The binder covered a largely helical face of cytochrome c-555 from Roseovarius, where lysines and arginines lie beside a patch of tryptophan and small hydrophobic residues. The starting design, a 94-residue minibinder, met this surface with its helices and the loops between them.

Target sequence: MNSIVRKFTSNPFQISMICLALGASFALAHSEIENPTVLKRVHAMEDMEEARLTLSEMAQGLRGFDALSAERARARLIQQSADLPKLFKSPQMDPKTTALQVIWGNWRDFKVKSNKMKKASKGLNVSSVASLRTGLPALENACQACHRAYRQAGQ

Starting binder: GLTEDEAVEDFRAQMREIEREARANGDSVDVDGENLDEVLAEDSEPLDALERQIRRAHRAGDREALRQMRASFARVDAPYLRALVEFVDALLAA

This is the structural model for those sequences.
Amino acid sequence: MNSIVRKFTSNPFQISMICLALGASFALAHSEIENPTVLKRVHAMEDMEEARLTLSEMAQGLRGFDALSAERARARLIQQSADLPKLFKSPQMDPKTTALQVIWGNWRDFKVKSNKMKKASKGLNVSSVASLRTGLPALENACQACHRAYRQAGQ
Amino acid sequence: GLTEDEAVEDFRAQMREIEREARANGDSVDVDGENLDEVLAEDSEPLDALERQIRRAHRAGDREALRQMRASFARVDAPYLRALVEFVDALLAA
């Protein structure tokens, strides 16, 4: 299993094939979701993950720090966190998911966790790498707490 | 065992008590104050929809669906989810 990483980095043909296969699989997975509300939920989670990753990579030095990109990522996290309760309150369900039943069964807590993500995002100072490193743990903890409670595992 | 109607009334009474306690304690939750009233506002529609789903499964005799819902609720230790586990167990025993 350790050789998989070296295979990806040392073999350009495998890297190219894997990228194509992952791209095709990702596209097919999205085309399988028929309920528009469920699709909006998936897109919202992906948008939030992209914004979180942008900030995390800047804090880790894996991406060059850019204040405009950091502020746009922060703003997206604030907006998406604020919108989660409305997005998940709808009774629209995909028959193949049970995650919504747990969210609805613990609705107050879901709203609290969504608001904690919003608070962590609003309190994040994105003016420097140092301020990102200081503030990101609160955001990461809020994201993990919600995922542990409500992420659809093994569907 | 309880009838369906008795299980429903017990579940609803338990939900009202859990909500009362949560509201009494909710002001200490570390949340964004701009939306505190919305975050803490009572909103029964998601729970009502879930109760309807559980009752439909029971009336259809779909015990596997009830067991799957129970397993999902049991994964998270929370007062509302514990009450839902008890509700499903009461229906499975009926």

All structures and outcomes here were computed, and none was confirmed by experiment. Each variant carried one change to the binder and was compared with the template, the best design up to that point.

Leu47Glu, in the binder's second helix, sharply reduced predicted binding. The leucine had only grazed the target's Trp104 and Gly105, yet with glutamate the binder could not be placed reliably. A charge may be costly beside this nonpolar patch, or the leucine may have supported the binder's own fold.

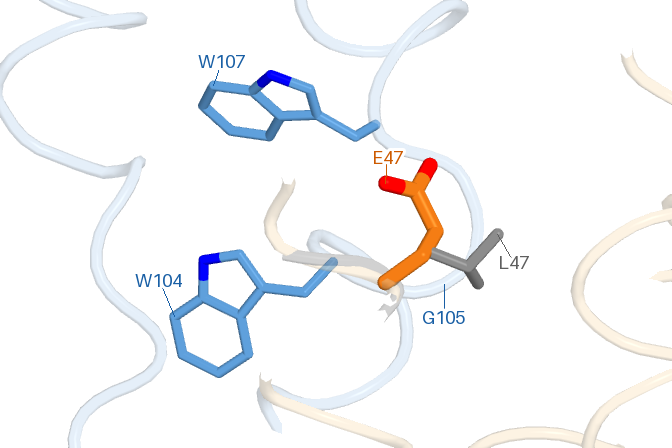
Leu47Glu near the target's Trp104, Gly105 and Trp107, with the old side chain gray, the new one orange and target residues blue. Each close-up shows one of several predicted models, with close polar atoms joined by dashes; the text goes by what most predictions agree on, which may be fewer bonds.

Ala78Ser, in the loop before the fourth helix, improved the modelled interface. Alanine had made only faint contact with the target's Asn106, whereas serine formed a hydrogen bond to it. The hydroxyl seemed to supply a polar partner with little added bulk. This variant became the template.

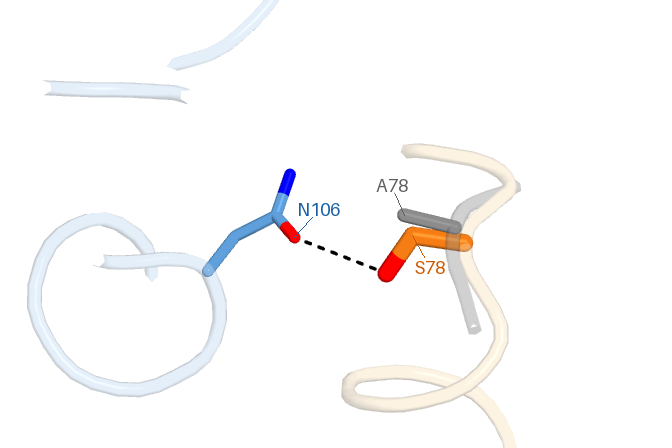
Ala78Ser beside the target's Asn106.

Glu34Arg gave a much poorer predicted binder. This loop glutamate had formed salt bridges with the target's Lys118 and Lys122, and the variant had no dependable binding pose. Reversing the charge probably turned attraction to the lysines into repulsion.

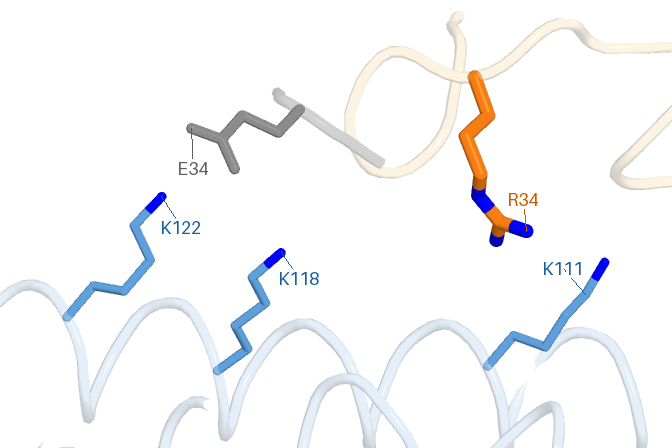
Glu34Arg, laid onto the earlier design's pose, with the target's Lys111, Lys118 and Lys122.

Ser78Gly came out far behind in the prediction. The hydrogen bond to the target's Asn106 was gone, and the placement of the whole binder became uncertain. Alanine had held a pose without that bond, so the extra flexibility of glycine may also have unsettled the loop.

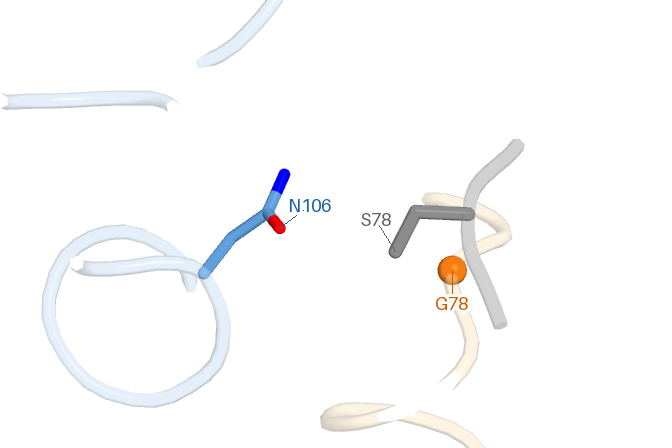
Ser78Gly next to the target's Asn106.

With Glu38Met, in the second helix, predicted binding was essentially unchanged. Both residues hydrogen-bonded to the target's Lys111 through their own backbone, which plausibly explained why the side chain mattered little. The template kept its glutamate.

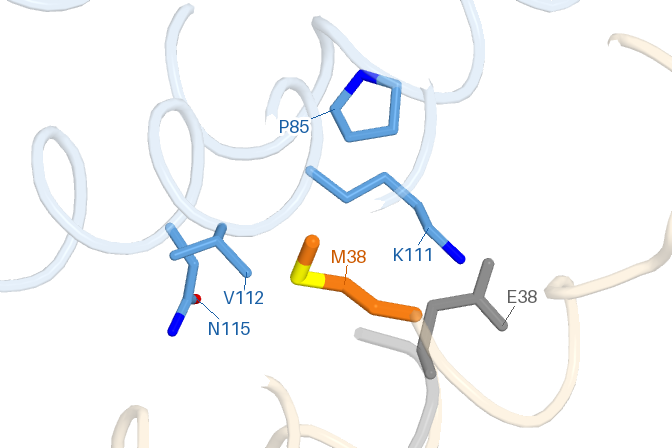
Glu38Met with the target's Pro85, Lys111, Val112 and Asn115.

Glu19Gln, in the first helix, made the modelled interface deteriorate severely. Glutamate had formed a salt bridge with the target's Arg108, while the similarly sized but neutral glutamine found no lasting partner. The binder's Asp30 also lost its salt bridge to the target's Lys119, and Ala49 moved from the target's Trp104 to Pro91. An acid facing Arg108 appeared to help hold the binder in position.

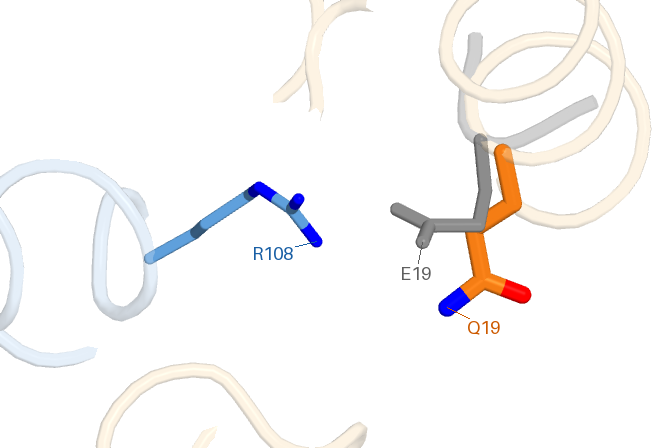
Glu19Gln and the target's Arg108.

Pro46Gln, in the second helix, produced a better predicted binder. Proline had rested against the target's Lys89, Trp104 and Trp107. Glutamine kept the contact with both tryptophans and added a hydrogen bond to the backbone of Lys89, so it was apparently long enough to do both jobs.

The pose also shifted. Among other rearrangements, the binder's Asp27 replaced Glu19 in the salt bridge to the target's Arg108, and Glu34 lost its bridge to Lys118. The gain may therefore have reflected the new seating as well as the new bond. The change was carried forward alongside Ser78.

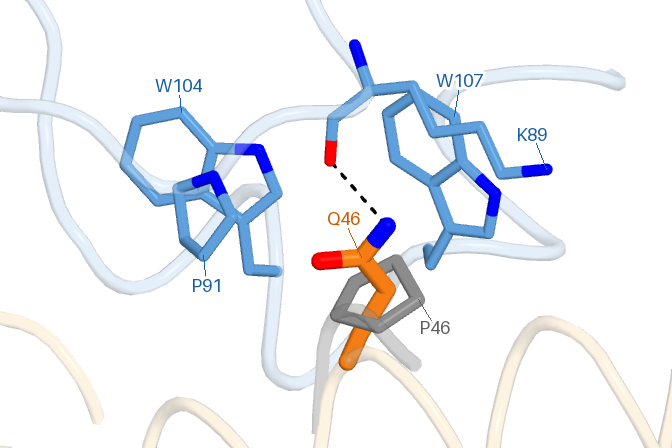
Pro46Gln among the target's Lys89, Pro91, Trp104 and Trp107.

Arg75Phe, in the third helix, reduced predicted binding. Arginine had lain against the target's Leu100 and donated hydrogen bonds to the backbone of Arg148, Ala149 and Arg151, at the end of a target helix. Phenylalanine touched Ala149 and Gln152 but could donate no such bonds, and its packing seemed an inadequate substitute.

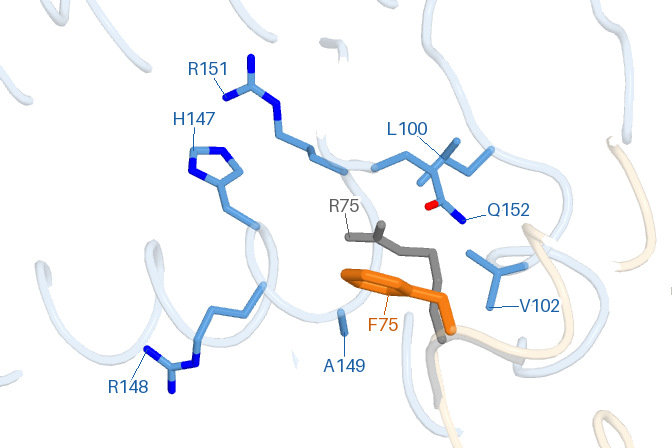
Arg75Phe with the target's Leu100, Arg148, Ala149, Arg151 and Gln152, among other neighbours.

Ser72Lys, also in the third helix, fell behind the template in the prediction. Serine had hydrogen-bonded to the backbone of the target's Gln101 and Val102, whereas lysine reached the backbone of Thr98. The bond from the binder's Gln46 also moved from the target's Lys89 to Ser90. The longer side chain probably could not fit where the small hydroxyl had sat.

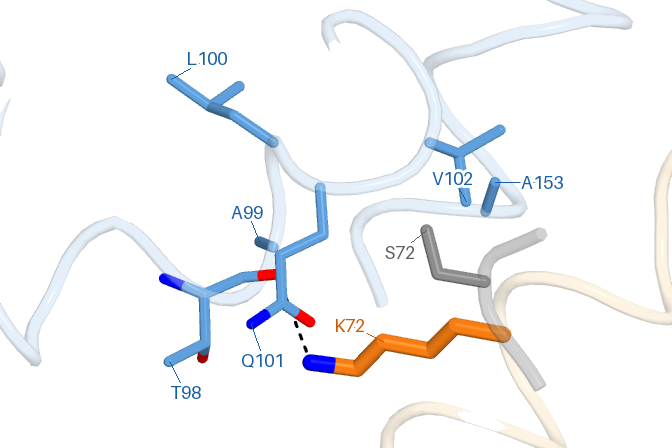
Ser72Lys beside the target's Thr98 through Val102 and Ala153.

Asp27Glu, in the loop after the first helix, improved predicted binding. Both acids formed a salt bridge with the target's Arg108. Elsewhere, the binder's Leu50 gained contact with the target's Gln101, while Gln53 lost a hydrogen bond to that residue. The extra methylene may have eased the reach to the arginine, though the contacts did not settle the cause. Glu27 joined Gln46 and Ser78 in the template.

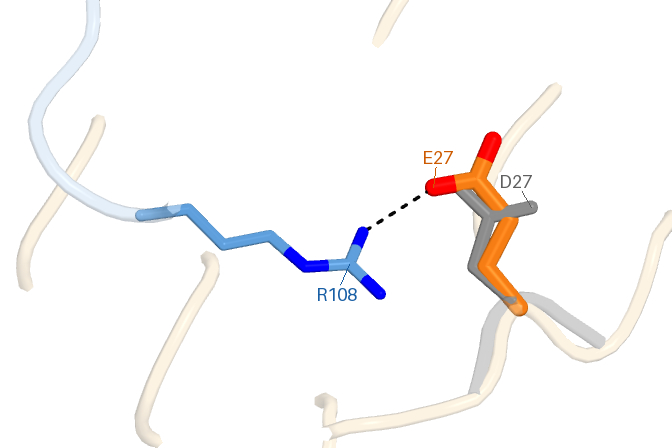
Asp27Glu facing the target's Arg108.

Under Glu42Met, in the second helix, the modelled interface deteriorated drastically. The glutamate had packed against the target's Lys89, formed salt bridges with Lys89 and Lys111, and hydrogen-bonded to Trp107. With methionine, no credible pose emerged. A side chain of similar length apparently could not stand in for the carboxylate that linked these residues.

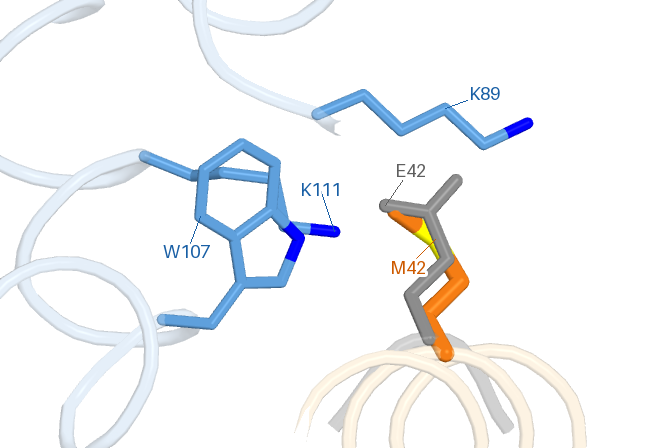
Glu42Met with the target's Lys89, Trp107 and Lys111.

Gln46Asn was a poorer predicted binder. Asparagine still touched the target's Trp104 but lost Trp107 and the hydrogen bond to the backbone of Lys89. The amide group was the same, so being one carbon shorter was the likely handicap.

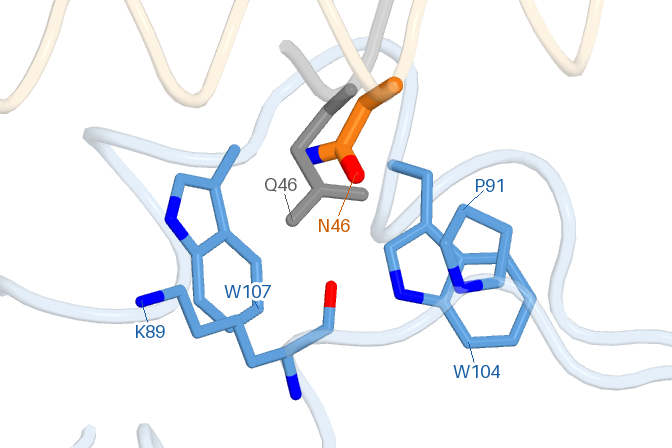
Gln46Asn near the target's Lys89, Pro91, Trp104 and Trp107.

Asp43Glu, in the second helix, left predicted binding about level. The longer acid kept the hydrogen bond to the backbone of the target's Arg108 and added packing against Trp107, without a net benefit. Either length seemed acceptable here, and aspartate was retained.

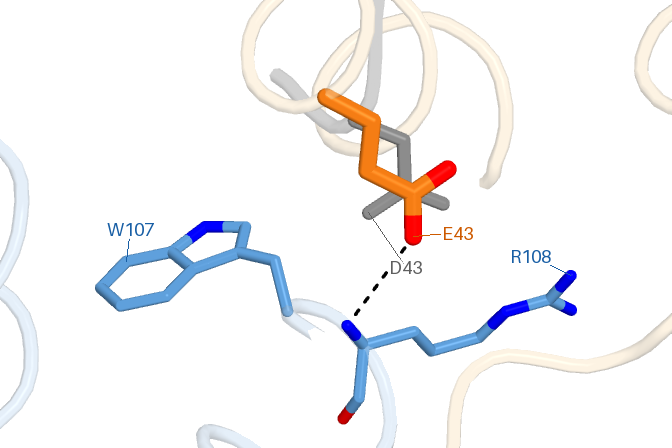
Asp43Glu beside the target's Trp107 and Arg108.

Glu42Val greatly reduced predicted binding. Valine made no persistent contact with the target, giving up the links to Lys89, Trp107 and Lys111. The binder's Asp30 and Asp32 also lost bonds to the target's Asn115 and Lys118, respectively. Together with the methionine variant, this suggested that the position needed the charge and hydrogen bonding of an acid.

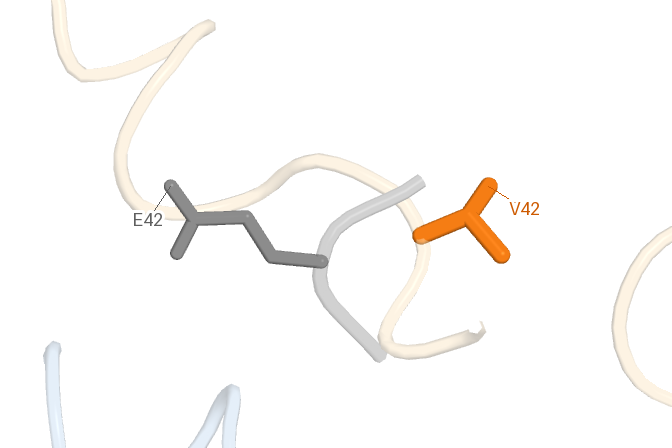
Glu42Val, with the old binder laid onto the new pose and no target residue close enough to be drawn.

Ser72Met came out far behind in the prediction. In this template, serine had nestled against the target's Ala99 and hydrogen-bonded to the backbone of Ala99, Gln101 and Val102. Methionine merely touched Thr98. Like lysine, it was probably too long for the site, and its inability to form even a substitute hydrogen bond may have added to the cost.

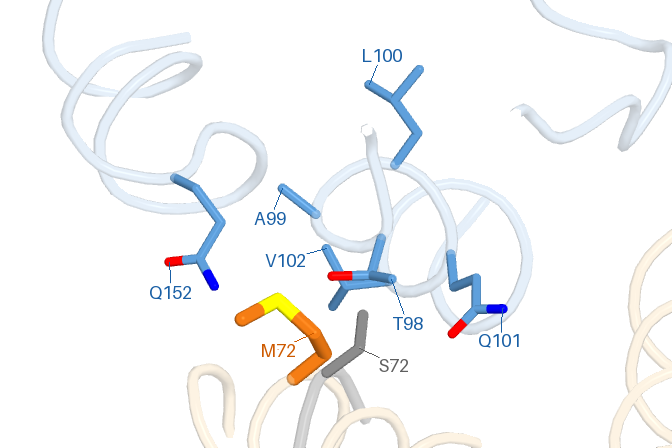
Ser72Met with the target's Thr98 through Val102 and Gln152.

The best design combined Ala78Ser, Pro46Gln and Asp27Glu. It was a far better predicted binder than the starting design, and its interface was modelled with confidence.

Final binder: GLTEDEAVEDFRAQMREIEREARANGESVDVDGENLDEVLAEDSEQLDALERQIRRAHRAGDREALRQMRASFARVDSPYLRALVEFVDALLAA

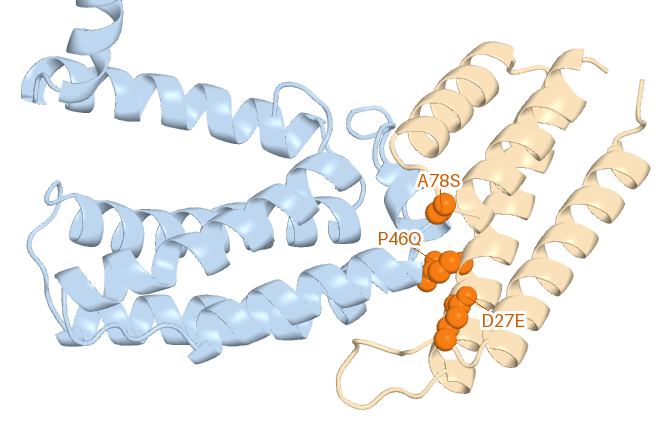
The final complex, with the target pale blue, the binder pale orange and the side chains that differ from the start as orange spheres.

For this target, the predictions favor acids facing its basic residues. Glutamate at binder position 42 links the target's Lys89, Trp107 and Lys111, while Glu27 meets Arg108, and Asp32 and Glu34 engage the lysines from 111 to 119. They also favor polar side chains of the right length: glutamine at binder position 46 across the tryptophans, serine at 72 and arginine at 75 against the target's backbone, and serine at 78 beside its Asn106.

The binder's Leu50, Val76 and Leu81 provide nonpolar packing around the target's Trp104 and Val102, although they were not varied. Positions 38 and 43 tolerated the changes tried. The predictions argue against neutralizing or reversing the acids that form salt bridges, and against a charge at binder position 47, a shorter amide at 46, a long side chain at 72, phenylalanine at 75 or glycine at 78.